The target is the VRR-NUC domain-containing protein from Bradyrhizobium, and the binder is a nanobody, numbered here sequentially along its chain.

Target sequence: MIAFACRVDHDPREPSEHKLQTQVIDLIDIGKTHPDIFAFAIPNAGRRGFQTATKMKAEGLRAGVADVCVMLLEGRTGWLELKKRKGGRQSDEQKGFEARCKRLGHPYALARTLDEAITALVRWGVLKPTNF

Starting nanobody: QVQLVESGGGLVQAGGSLRLSCTASGRTSSIWVVAWFRQAPGKERDRVSAILVSTGITWYHDSVKGRFTISRDNAKNTVYLQMNSLKPEDTAVYYCAAGSGGGPFLNEENAYWGQGTQVTVSS

Here is the predicted structure of the unmutated complex.
Amino acid sequence: MIAFACRVDHDPREPSEHKLQTQVIDLIDIGKTHPDIFAFAIPNAGRRGFQTATKMKAEGLRAGVADVCVMLLEGRTGWLELKKRKGGRQSDEQKGFEARCKRLGHPYALARTLDEAITALVRWGVLKPTNF
Amino acid sequence: QVQLVESGGGLVQAGGSLRLSCTASGRTSSIWVVAWFRQAPGKERDRVSAILVSTGITWYHDSVKGRFTISRDNAKNTVYLQMNSLKPEDTAVYYCAAGSGGGPFLNEENAYWGQGTQVTVSS
Repeated sequence: MIAFACRVDHDPREPSEHKLQTQVIDLIDIGKTHPDIFAFAIPNAGRRGFQTATKMKAEGLRAGVADVCVMLLEGRTGWLELKKRKGGRQSDEQKGFEARCKRLGHPYALARTLDEAITALVRWGVLKPTNF
Repeated sequence: QVQLVESGGGLVQAGGSLRLSCTASGRTSSIWVVAWFRQAPGKERDRVSAILVSTGITWYHDSVKGRFTISRDNAKNTVYLQMNSLKPEDTAVYYCAAGSGGGPFLNEENAYWGQGTQVTVSS
């Protein structure tokens, strides 16, 4: 029997940040309040060979940058960091990035669940809560 | 790799109800979201409702919230759209779409689409 299912949850203790991020991207795509709102991933994780990581750092890859960038209305940019439900902690670089966002006035949120992401996205005007 | 078949459309009087079905076959384990869209003649395709199939979180466009209910039957690989209190402005071809990542709006080439089912609401 084959049912609709998320194939990523073979480990019930440690749902991947990949799954959460994919769900967040899909939710923004479906629910965004304006067609010009635009979300994209910042690829800064995963297994790489040493030479690939060195090349990406030379090309401007920065530790601590949030996982998702959201172009918002009125020239604003939101930064969304995603962590595992349990055990995910901000690194020092991630705390530094959050502090930079706050100093510059860029919206920033850390989310461990889809509900937390929705809350931030509603605050940013990306999602409308009465649609859920 | 995934095929979607809509059913349940038809002609109904205003105030009536219809239930649409979207049945998936093929590699359905890769589907993360199912959404209903509709397109009236001369208009662009609009979002109607969506469900994130792994969590059950639902989304409704303002024009249908409170009248339409999206639900799933995972054992049958089927998503339903229960449409109540139908109005003439609900007349459209209704499509289901399924996404396995990147979402149906972000990249239509990564979404699977059904052929559509006509819903006509007469006054």

Every structure described here, and every gain, loss or tie, was computed; none of it was measured at the bench.

The model says L106D strengthens the interface with the target. L106 sits in CDR3, where its backbone hydrogen-bonded to the target's D29 and its side chain lay against that same residue. The edit swapped a greasy side chain for an acid and left a negative charge close to D29, which on its own should be unfavorable. One possible compensation is the target's K32, a nearby residue of opposite charge. That is an inference, but the edit was carried forward and L106D became the current lead.

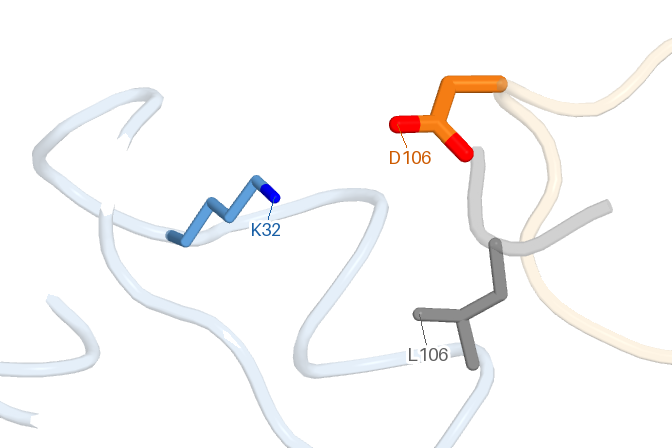
L106D in close-up, with the old side chain in gray, the new one in orange and the target's K32 in blue; the old binder is laid onto the new pose. These views use one predicted model apiece and draw its polar contacts as dashes; the text counts only contacts that most of the models share.

Making F105K next door in CDR3 was predicted to send binding to the target down. F105 had packed against the target's I30, and the lysine that replaced it found no steady partner. The framework residue N77 also lost its contact with the target's F4. The likely reason is that a charged, flexible chain can't replace an aromatic ring against an isoleucine. The current lead stayed as it was.

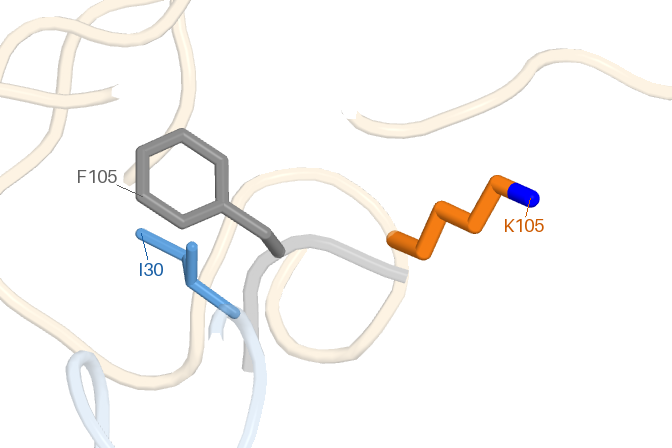
F105K in close-up, with the target's I30.

When T28S was modeled, the complex with the target was essentially unaffected. T28, in CDR1, had only grazed the target's A3 and F4, and the serine, one methyl group smaller, made no steady contact at all. Around it, the binder's L4 picked up F4 while N74 let go of it. With so little contact to lose, a neutral result is unsurprising. The edit was not kept.

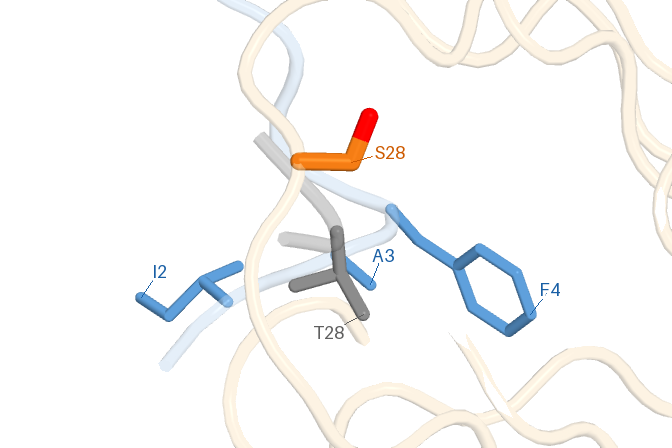
T28S in close-up, with the target's I2, A3 and F4.

It would seem that A50Y leaves affinity for the target much lower, at least by prediction. A50 is a small CDR2 residue that packed on the target's I30. With tyrosine in its place, the model could not settle on a trustworthy arrangement of the two proteins, so there are no new contacts to interpret. The simplest inference is size: a bulky ring was put where a methyl group had fitted. The lead was unchanged.

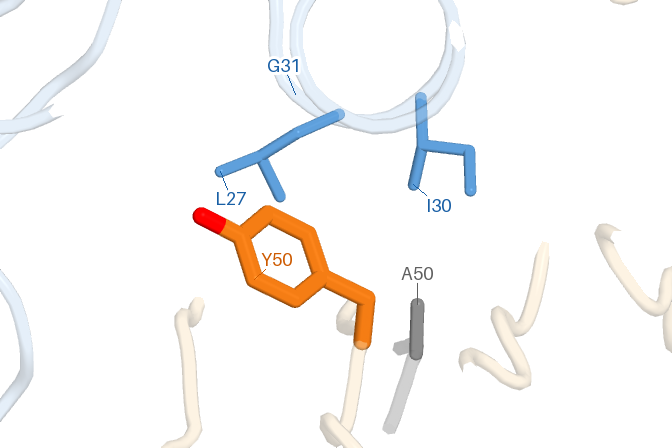
A50Y in close-up, with the target's L27, I30 and G31.

Now, when it comes to I57F, predicted binding to the target gets much worse. I57, also in CDR2, had packed on the target's L114 and F132. Phenylalanine is just as hydrophobic, yet here too the model gave no reliable pose. Since the greasy character was preserved, the larger, flat ring is the likelier problem, though without a dependable structure that remains a guess. The lead kept its isoleucine.

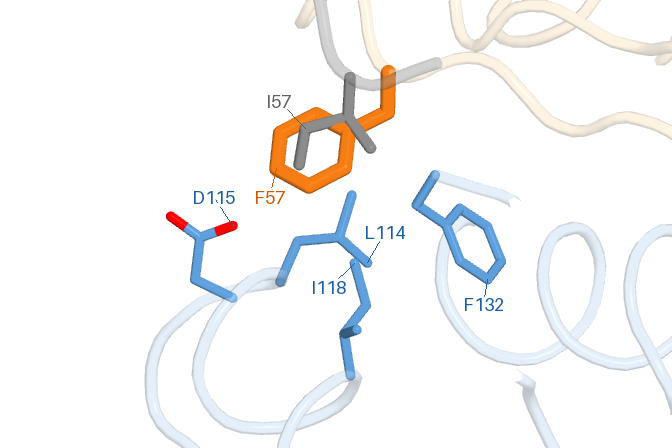
I57F in close-up, with the target's L114, D115, I118 and F132.

The model says S30P leaves the interface with the target about as strong as before. S30, in CDR1, had made only a glancing contact with the target's R7, and the proline made an equally slight one with A3. Several neighbors gained contacts: I31 with A3, V33 with I30, and N77 with I2. Those gains did not add up to a better prediction, and the contacts don't say why. The edit was left behind.

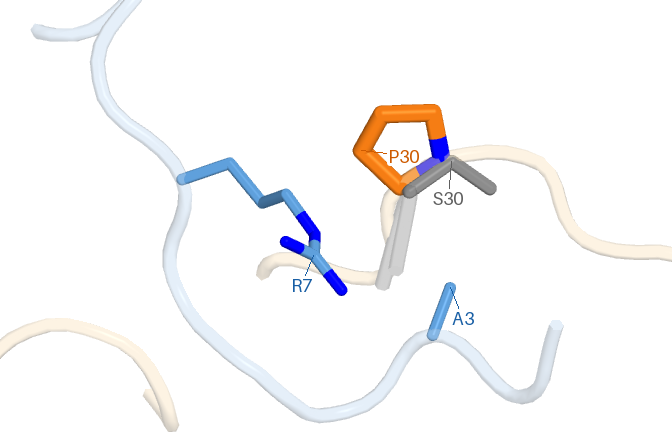
S30P in close-up, with the target's A3 and R7.

Put V33Y into this binder, and binding to the target was predicted to drop sharply. V33, in CDR1, had packed on the target's D26. The tyrosine packed on I30 instead, the whole binder shifted, and the framework residue R47 lost its own packing on I30. The larger side chain probably couldn't be accommodated without disturbing its surroundings. Valine stayed in the lead.

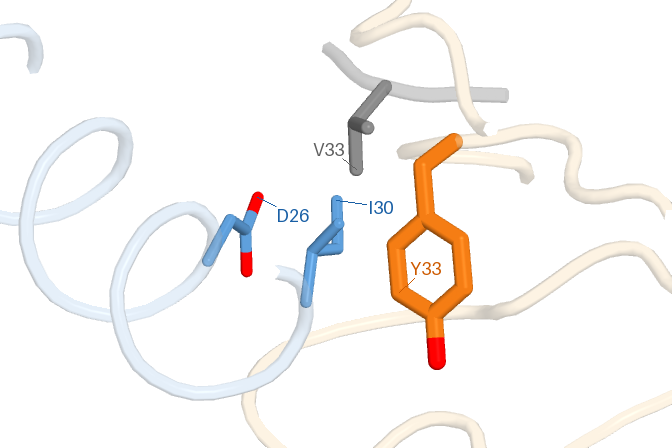
V33Y in close-up, with the target's D26 and I30.

When G103E was modeled, the complex with the target was destabilized. G103, in CDR3, had brushed against the target's D26 and D29, and the glutamate touched only D29, just as lightly. The change in contacts is small, so they explain little. A plausible contributor is the new negative charge beside an acidic patch of the target. The lead did not change.

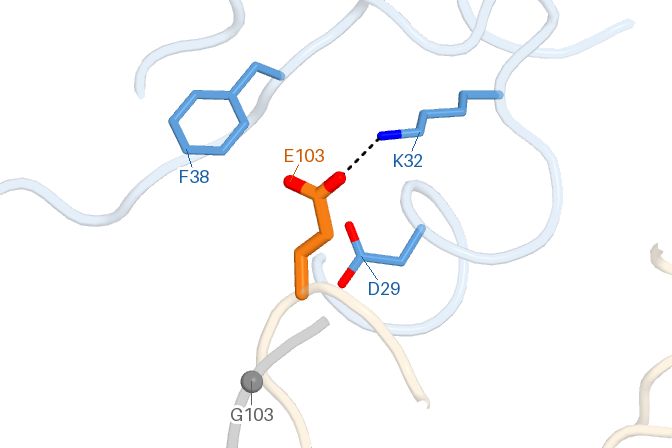
G103E in close-up, with the target's D29, K32 and F38; the old binder is laid onto the new pose.

It would seem that S30R leaves predicted affinity for the target where it was. This was a second try at the CDR1 position where proline had also been neutral. The arginine found no steady contact, which is reasonable given that the target residue nearby, R7, is also positively charged. F105 gained a backbone hydrogen bond to the target's D29, with no overall benefit. Serine remained.

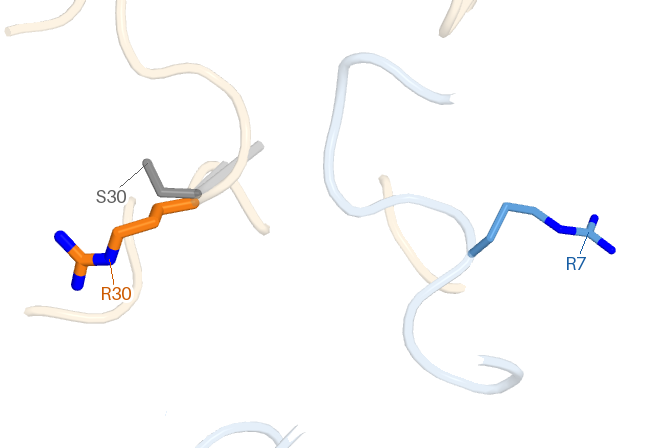
S30R in close-up, with the target's R7.

Now, when it comes to G101A, predicted binding to the target gets worse. G101, in CDR3, had lightly touched the target's T22 and D26, and the alanine made no steady contact with either. N74 also lost its packing on F4. A single added methyl group is a small change, so the loop may have little room here, but the contacts alone don't settle it. The lead kept its glycine.

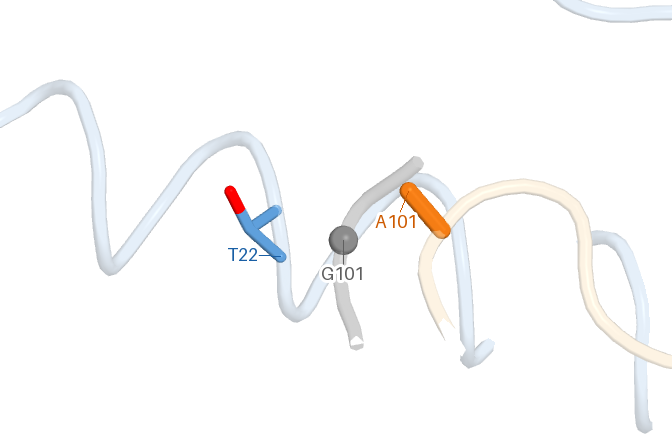
G101A in close-up, with the target's T22.

The model says W32R strengthens the interface with the target. W32, in CDR1, had packed on the target's T22. The arginine kept that contact, packed on D26 as well, and formed a salt bridge with it. The binder shifted: V33 and L52 gained packing on I30, and L52 on D26, while S54 lost its hydrogen bond to Q23, I57 its contact with L114, and F105 its packing on I30. The likeliest reason for the gain is the pairing of opposite charges. W32R joined L106D in the new current lead.

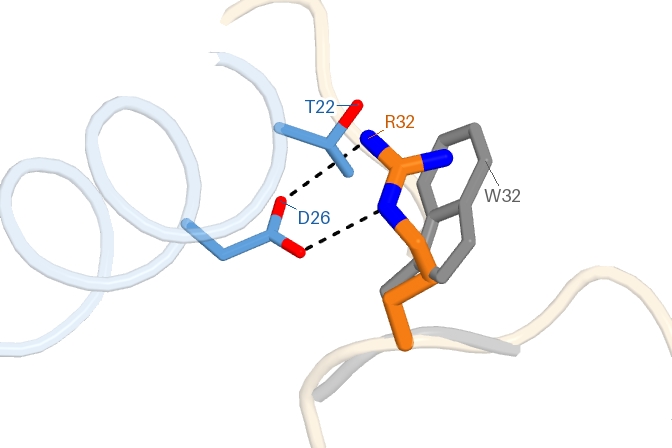
W32R in close-up, with the target's T22 and D26; the old binder is laid onto the new pose.

With I57N in this binder, predicted binding to the target goes down by a wide margin. In the new lead I57 packed on the target's F132. The asparagine still touched F132 and added L27, but the pose shifted. R47 lost a hydrogen bond to the backbone of K32, W59 lost its packing on N131, and Y60 lost a backbone-to-backbone hydrogen bond with N131. A polar side chain probably suits this greasy spot poorly. Isoleucine stayed.

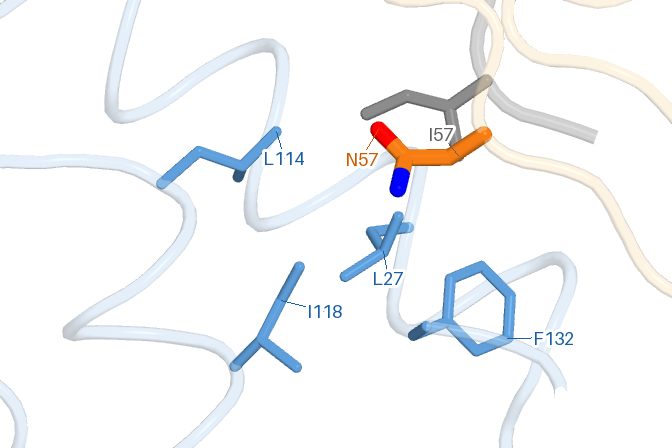
I57N in close-up, with the target's L27, L114, I118 and F132.

When W59Y was modeled, the complex with the target was destabilized. W59, in CDR2, packed on the target's I30, G31, N131 and F132, and the tyrosine reached all four, though in a shifted pose. Since the partners were the same, the smaller ring probably covers them less fully. The lead kept its tryptophan.

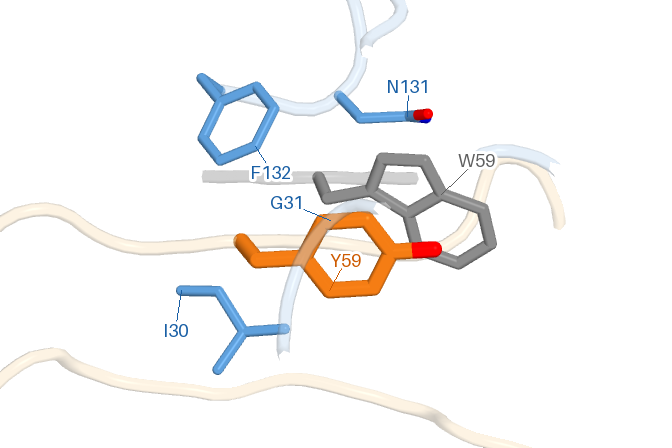
W59Y in close-up, with the target's I30, G31, N131 and F132.

It would seem that L52Y leaves affinity for the target far lower, again as a prediction. L52, in CDR2, had packed on the target's D26, L27 and I30. The tyrosine lost L27, and the pose moved. T55 gained contacts with T22 and D26, and I57 with Q23, but R32 no longer packed on T22 or D26, and V33 let go of D26. The bulkier ring probably disturbed the area around R32. The lead was unchanged.

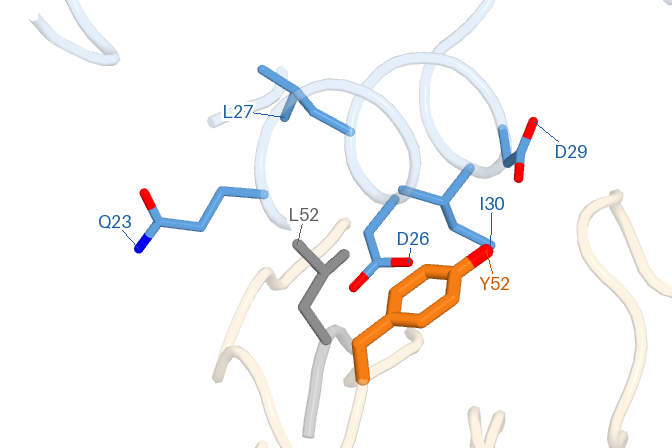
L52Y in close-up, with the target's Q23, D26, L27, D29 and I30.

Now, when it comes to G26T, predicted binding to the target stays where it was. G26, at the start of CDR1, had no steady contact with the target, and neither did the threonine. With nothing touched before or after, a neutral result makes sense. The edit was not adopted.

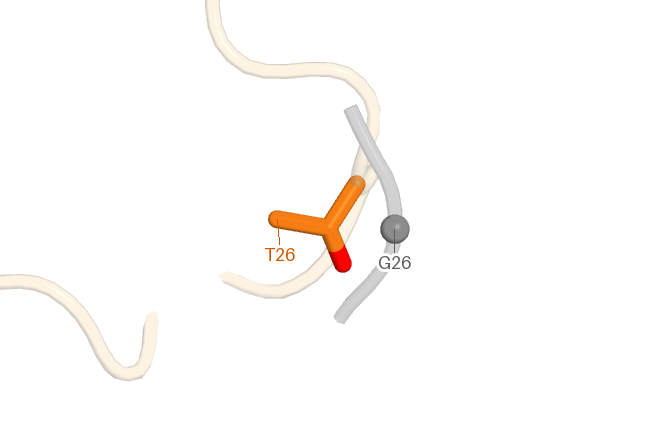
G26T in close-up, where no target residue is close enough to be drawn.

The overall best is therefore the starting nanobody with L106D/W32R, predicted to bind far better than the start. In its final model, D106 forms a salt bridge with the target's K32, which supports the earlier guess about that edit.

Final nanobody: QVQLVESGGGLVQAGGSLRLSCTASGRTSSIRVVAWFRQAPGKERDRVSAILVSTGITWYHDSVKGRFTISRDNAKNTVYLQMNSLKPEDTAVYYCAAGSGGGPFDNEENAYWGQGTQVTVSS

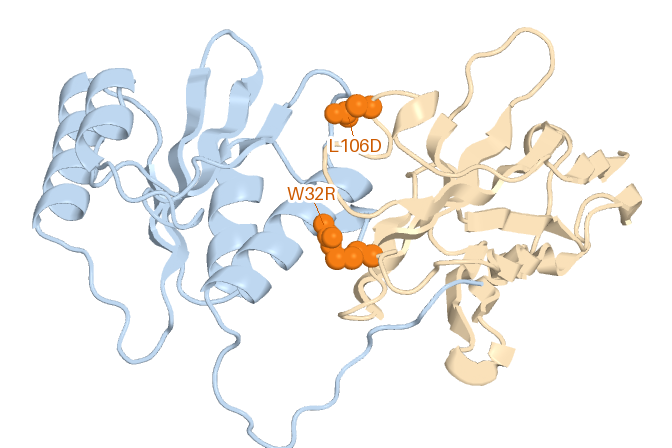
The whole final complex, with the target in pale blue, the binder in pale orange and the side chains that differ from the start as orange spheres.

For this target, the predictions favor a binder that matches charge at two points: a positive side chain at 32 to meet D26, and an acid at 106, where K32 is within reach. Acid is not welcome throughout CDR3, since G103E was predicted to weaken binding. Between those points, the helix around D26 and I30 favors compact side chains: alanine at 50, valine at 33 and leucine at 52, each of which lost badly to tyrosine. Position 57 calls for isoleucine against F132, as both a larger ring and a polar chain fared far worse. Position 59 favors the full breadth of tryptophan, and 105 favors an aromatic ring over lysine. Glycine looks best at 101 and 103, though the contacts only partly explain why. R47, Y60, D62 and K65 were never varied, but they hold hydrogen bonds or a salt bridge in the final model, so they are sensible to keep. Positions 26, 28 and 30 tolerated the edits tried and offered no gain.